Researcher: How does a nanobody grip a surface where greasy helical side chains, including a tryptophan, lie between charged residues and the polar backbone of a strand? That is the problem at this site on a pyruvate/ketoisovalerate oxidoreductase catalytic domain-containing protein.

The target sequence is: MNIRFTGFGGQGIILSGVIYGWAAILDNKNAIQTQSYGSSARGGACKCDVIIQDSYIYELVPSGNDILVAFSQPAFEKYKKSLIKNGLLFYDSDLVNIDKFDAESYSISATDIAFKEFGQKLFANIIMLGFLNAKTSIINPEAIEESIRHYVPSKFADTNIKAFKLGMKLN

The starting nanobody is: QVQLQESGGGLVQAGGSLRLSCVASGRIPDDAIMVWFRQAPGKERKFVAAIEEGKAVYAESVKGRFTISRDNAKNTVHLQMNSLKPEDTAVYYCHSNNFESGESYWGKGTQVTVSS

Modelled complex:
């Protein structure tokens, strides 16, 4: 399973990928993540790739993504061709329009929900992570909760776990 | 290329303590994730404790009883297990994972048996 999280810097793209990959290791899987900062001169698209599988990972740079997560229109346009045939697109419908893109896709208004429920857009990435994992069942949710506690400051951990659980309940 | 070797397992009565050690045959990067898993008979292998750059997390079932620690100078990870219960009976595995390289190593495991 090869997953690409992408969007702008500051949207927690790297954090989402690191949380998910670390959770996979706690869930008795192998995981690799790679990070890339977008060039600011090119619109600042950011990505984090996570490979998750039950066996040892020999292919460090796979040819495409099984899942693409998009949090900005420029990142979607930049990376949409990396999605394999029959791959899944997840996107924040507040920030991305996928008009004329032929893929199985799932969306939520993650930014609006984050702002309404928690007062901050920052939680949109964690809400999306919950939604993605509920749709795909890749990782045991308890492992993701422990990964959140590991990576986020302790004073924000409970709020991020609530955001994750909210995301898991969305349609 | 790196080999992990667990030691310190054995038979202990409920309420007792054991200290597990995992020694690596080669250098493990300081930012590698070191994990203890355990597998009870007929069950899936499950997370017990992990440490990365001095930050530790624990499975809910062992919080307050188990402590993971790492000695980078000796390439060693420890699991101090206190207040042991019969449900802690399992083979305990040491695991190392490097996120950036994809290098992943497993020990052969050490048996812990807690009698009532």
């Amino acid at each position: 399973m090869n997953i690409r999280f992408t969007g702008f810097g500051g949207q927690g793209i790297i954090l989402s990928g690191v949380i998910y990959g670390w959770a996979a290791i706690l869930d008795n899987k192998n995981a690799i993540q790679t990070q890339s900062y977008g060039s600011s001169a090119r619109g600042g698209a950011c990505k984090c790739d996570v490979i998750i599988q039950d066996s040892y990972i020999y292919e460090l740079v796979p040819s495409g993504n099984d899942i693409l997560v998009a949090f900005s229109q420029p990142a979607f346009e930049k990376y949409k061709k990396s999605l394999i045939k029959n791959g899944l697109l997840f996107y924040d419908s507040d920030l991305v329009n996928i008009d004329k893109f032929d893929a199985e896709s799932y969306s939520i208004s993650a930014t609006d929900i984050a702002f309404k429920e928690f007062g901050q857009k920052l939680f949109a990435n964690i809400i999306m992570l919950g939604f993605l994992n509920a749709k795909t069942s890749i990782i045991n949710p308890e492992a993701i909760e422990e990964s959140i506690r590991h990576y986020v400051p302790s004073k924000f951990a409970d709020t991020n776990i609530k955001a994750f659980k909210l995301g898991m309940k969305l349609n | 290329q790196v080999q992990l070797q667990e030691s310190g397992g054995g038979l202990v009565q409920a309420g007792g303590s054991l200290r597990l050690s995992c020694v690596a045959s080669g250098r493990i990067p300081d930012d590698a994730i070191m994990v203890w898993f355990r597998q009870a008979p007929g069950k899936e292998r499950k997370f017990v404790a992990a440490i990365e750059e001095g930050k530790a997390v624990y499975a809910e079932s062992v919080k307050g009883r188990f402590t993971i620690s790492r000695d980078n100078a000796k390439n060693t990870v420890h699991l101090q297990m206190n207040s042991l219960k019969p449900e802690d009976t399992a083979v305990y595995y040491c695991h190392s994972n490097n996120f950036e390289s994809g290098e992943s190593y497993w020990g052969k495991g050490t048996q812990v048996t807690v009698s009532s």

Modeller: Every structure and change in binding here is computed, not measured. Numbering runs sequentially along each chain, without an antibody scheme. The binder's CDR2 sits against target W22 and H150, its CDR3 reaches I25 and the strand from N30 to Q33, and its framework meets L26, N28 and E146. Each variant is compared with the baseline, the best design so far.

Researcher: Does F99W, in CDR3, undermine what the baseline does well?

Modeller: Yes, predicted binding is far worse. Binder F99 lies against target G21, I25, A31, I32 and Q33, and pairs its backbone with that of Q33. With tryptophan, no reliable complex emerges. The larger ring probably overfills the space beside the helix.

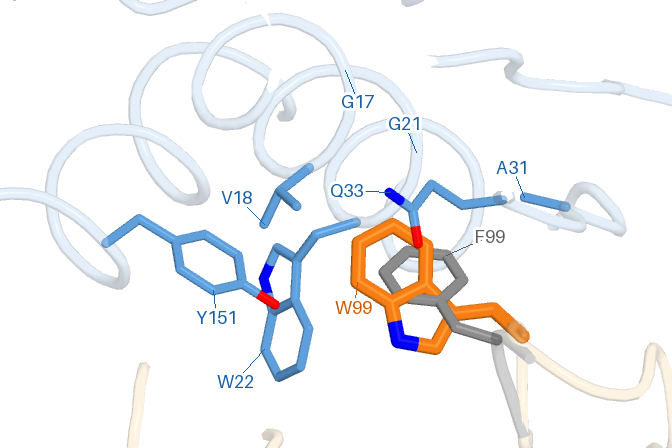
F99W near target G21, W22, A31 and Q33, with the old side chain gray, the new one orange and target residues blue. These views use one predicted model apiece and draw its polar contacts as dashes; the text counts only contacts that most of the models share.

Researcher: Does A50I, in CDR2, leave affinity intact?

Modeller: No, predicted affinity drops sharply. The alanine's methyl group rests on target W22, whereas the isoleucine variant has no dependable placement. There may be no room for a branched side chain so near the indole ring.

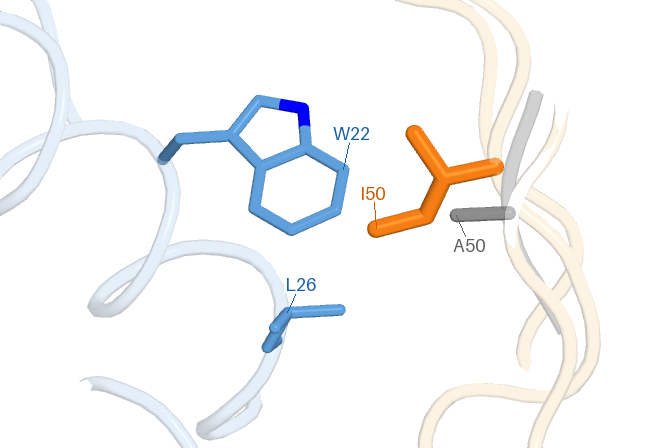
A50I beside target W22 and L26.

Researcher: Where does V57I, also in CDR2, stand?

Modeller: Far behind the baseline in the predictions. The valine also touches target W22, and adding just one carbon leaves the binding mode uncertain. That suggests a tight fit, though the contacts alone don't explain so large a loss.

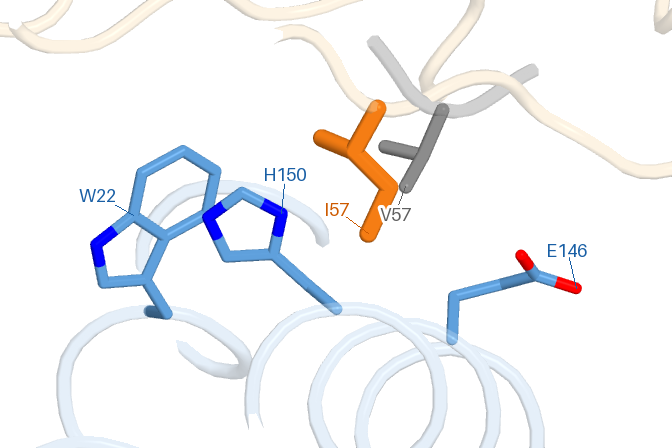
V57I with target W22, E146 and H150.

Researcher: Does E52Q undermine the binder's hold?

Modeller: No, it builds on it, with a large predicted gain. This CDR2 glutamate hydrogen-bonds to target W22, H150 and Y151. Glutamine keeps the W22 and H150 bonds and the packing against W22, but gives up Y151. Elsewhere, binder V57 gains contact with target E146, binder S104 slips away from target Y56, and binder K63 nears the like-charged target R149. The contacts don't obviously add up to a gain, but a neutral amide may be cheaper than a carboxylate to bury among aromatic rings. E52Q joins the baseline.

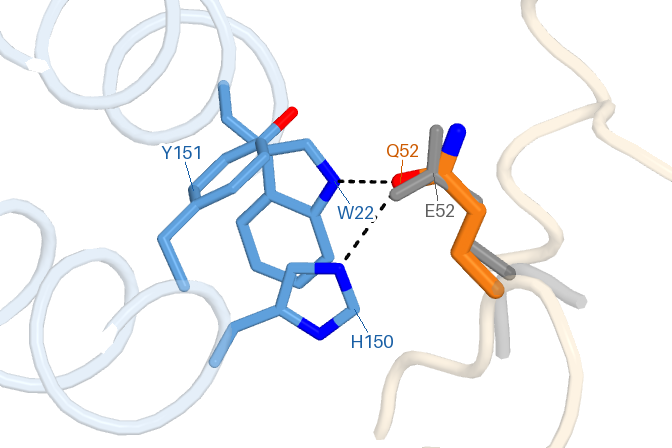
E52Q among target W22, H150 and Y151.

Researcher: Is affinity preserved with V35A, in CDR1?

Modeller: No, it is expected to fall steeply. The valine only grazes target I25 and L26, yet the alanine variant finds no convincing pose. Valine may fill space that supports neighbouring binder residues.

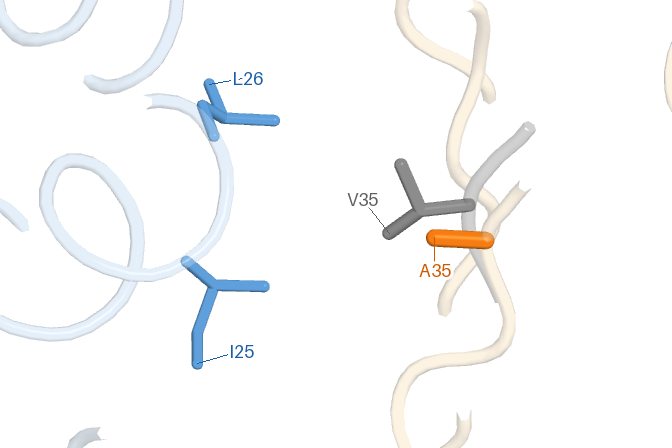
V35A near target I25 and L26.

Researcher: How does F99Y compare with the baseline?

Modeller: It is plainly behind in predicted binding. Tyrosine keeps the phenylalanine's packing, which in this baseline includes target V18 and W22. It adds hydrogen bonds to the target backbone at G17, V18, G21 and W22, but loses the backbone pairing with Q33. The hydroxyl may push the residue out of register with the strand, consistent with little spare room here.

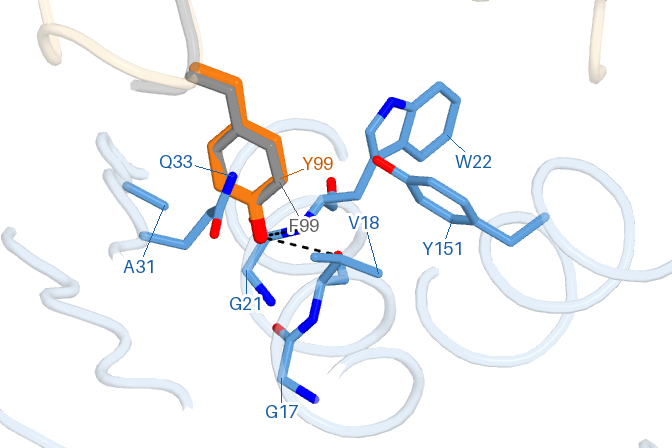
F99Y with target G17, V18, G21, W22 and Q33.

Researcher: Does N97L, in CDR3, weaken the interaction?

Modeller: Yes, severely, according to the prediction. The asparagine leans on target I25, and leucine might seem a natural partner for it, but no trustworthy pose results. Leucine cannot hydrogen-bond through its side chain, which may matter so near the target strand.

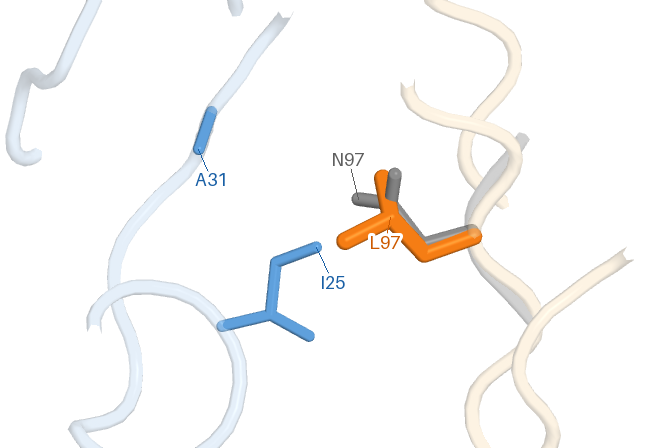
N97L, laid onto the earlier design's pose, near target I25 and A31.

Researcher: Does affinity survive K55D, in CDR2?

Modeller: No, computed affinity plunges. The lysine lies along target H150 and hydrogen-bonds to its backbone, while the aspartate variant cannot be placed with confidence. Backbone carbonyls at a helix end suit a positive donor, and aspartate is short, negative and unable to donate.

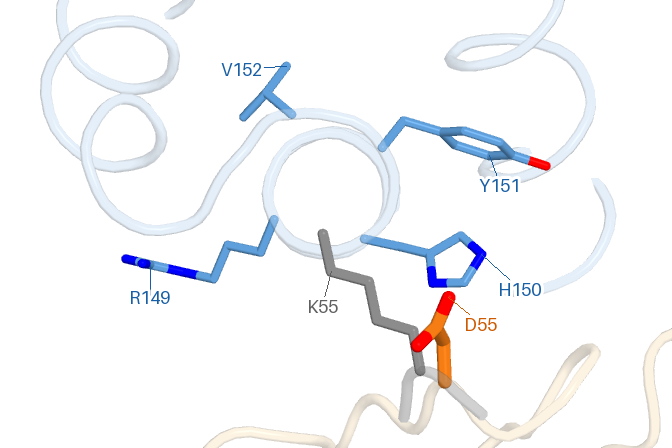
K55D beside target R149, H150, Y151 and V152.

Researcher: Where does V35F stand?

Modeller: Far behind, as modelled. The valine's light touch on target I25 and L26 gives way to an unresolved binding mode. Since alanine also fares badly, this position seems to have a narrow size range.

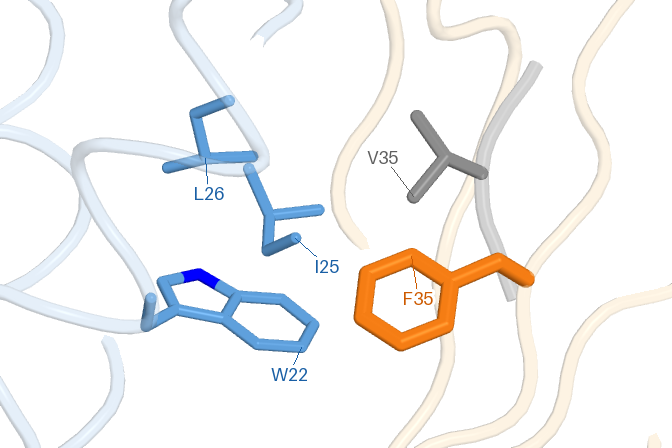
V35F near target W22, I25 and L26.

Researcher: Does K55H undermine the baseline?

Modeller: Yes, the predicted loss is large. Histidine still rests against target H150, but the backbone hydrogen bond disappears, as does binder V57's contact with target E146. Together with aspartate, this suggests that lysine's reach and charged tip matter more than packing alone.

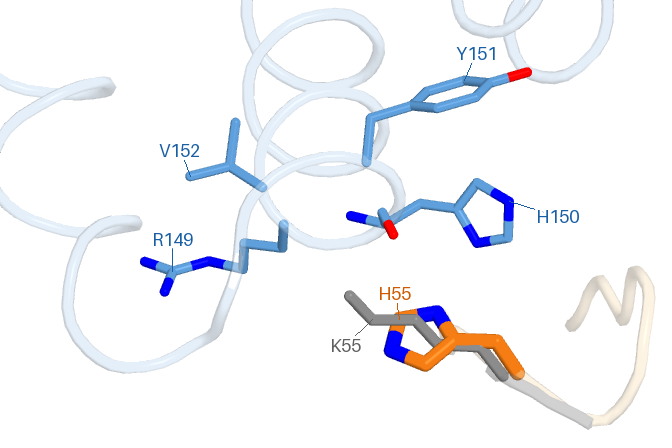
K55H beside target R149, H150, Y151 and V152.

Researcher: Does S104L, in CDR3, leave affinity intact?

Modeller: No, predicted affinity is much lower. The baseline serine just brushes target N30 and Y56, and with leucine the complex is no longer well defined. A bulky hydrophobe may crowd this polar edge.

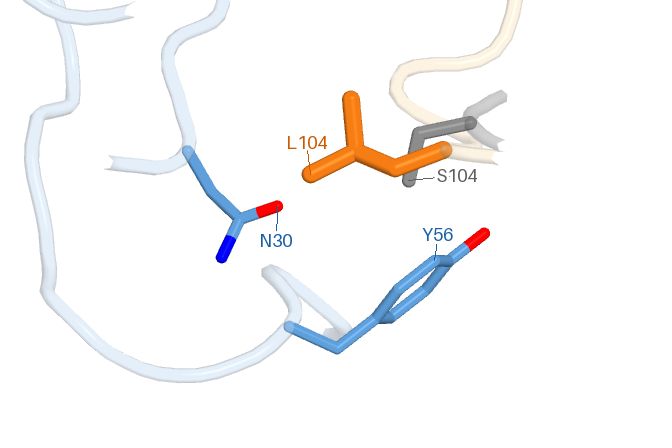
S104L, laid onto the earlier design's pose, near target N30 and Y56.

Researcher: Where does V35I fall relative to the baseline?

Modeller: About level in predicted binding. Isoleucine skims target I25 and L26 just as valine does. A similar branched shape seems tolerable but adds nothing, so the valine stays.

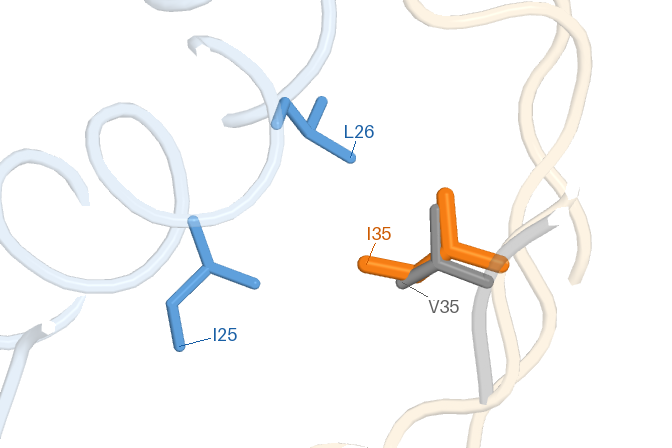
V35I near target I25 and L26.

Researcher: Does S104G erode the binder's grip?

Modeller: Yes, the modelled setback is large, and no credible pose remains. Serine's faint contacts with target N30 and Y56 hardly explain that. Glycine may loosen the loop, and like leucine it removes a hydroxyl that could bond to N30.

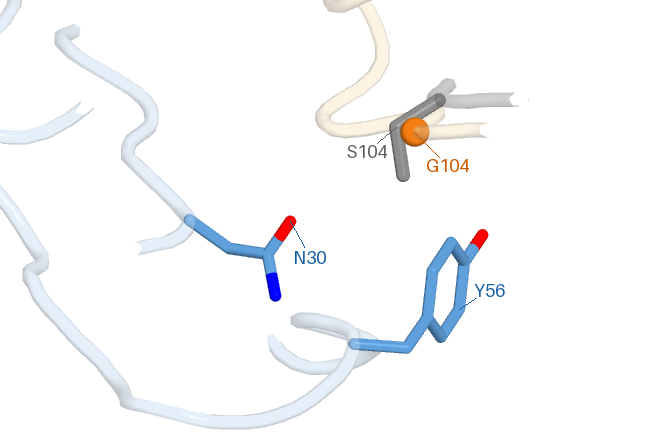
S104G near target N30 and Y56.

Researcher: Is affinity unchanged by N97Q?

Modeller: No, predicted affinity plainly increases. Glutamine keeps the asparagine's contact with target I25, adds packing against N30, and hydrogen-bonds to the backbone of K29 and A31. Binder S104 also regains its packing with target Y56. The extra methylene apparently brings the amide within reach of backbone groups that leucine could not satisfy. N97Q is carried forward.

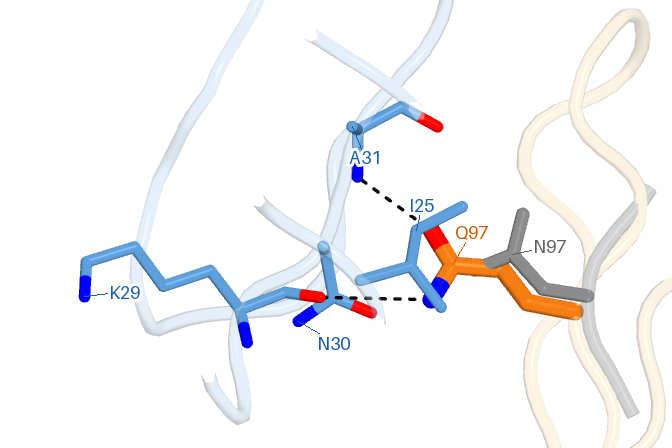
N97Q with target I25, K29, N30 and A31.

Researcher: Where does E100F, in CDR3, stand?

Modeller: Roughly level with the baseline in the predictions. The glutamate makes only glancing contact with target I32 and Q33, while phenylalanine settles against Q33. That peripheral contact seems to add little, so the glutamate stays.

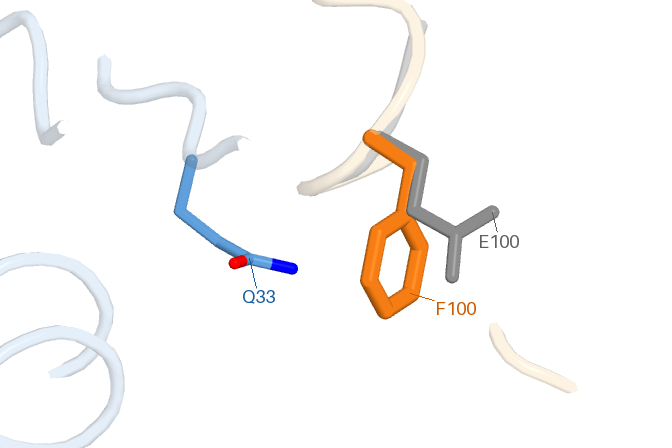
E100F beside target Q33.

Researcher: Which design comes out best overall?

Modeller: E52Q+N97Q, which has a confidently modelled interface and is predicted to bind far better than the starting nanobody.

Its sequence is: QVQLQESGGGLVQAGGSLRLSCVASGRIPDDAIMVWFRQAPGKERKFVAAIQEGKAVYAESVKGRFTISRDNAKNTVHLQMNSLKPEDTAVYYCHSQNFESGESYWGKGTQVTVSS

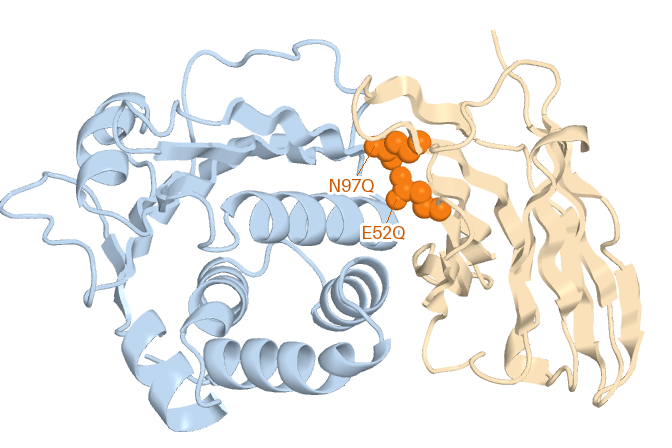
The final complex, with the target pale blue, the binder pale orange and the side chains that differ from the start as orange spheres.

Researcher: What does this target want from a binder?

Modeller: The predictions favor a close fit around target W22 and I25, bordered by well-placed hydrogen bonds. On the binder, that means phenylalanine at 99, with its backbone paired to target Q33, and neutral glutamine at 52, bonding to target W22 and H150. Glutamine at 97 reaches the target backbone at K29 and A31, lysine at 55 reaches it at H150, and serine at 104 bonds to target N30.

Binder positions 50 and 57 do best with their compact alanine and valine, 35 takes valine or isoleucine, and 100 accepts glutamate or phenylalanine. Binder I33, F37, R45, F47 and K63 also contact the target, but are never varied, so their preferences are unknown.

The predictions disfavor added bulk around target W22, leucine in place of the polar residues at binder 97 and 104, and shorter substitutes for K55. They also warn against trimming binder V35 or S104, since even a residue with little direct contact can matter.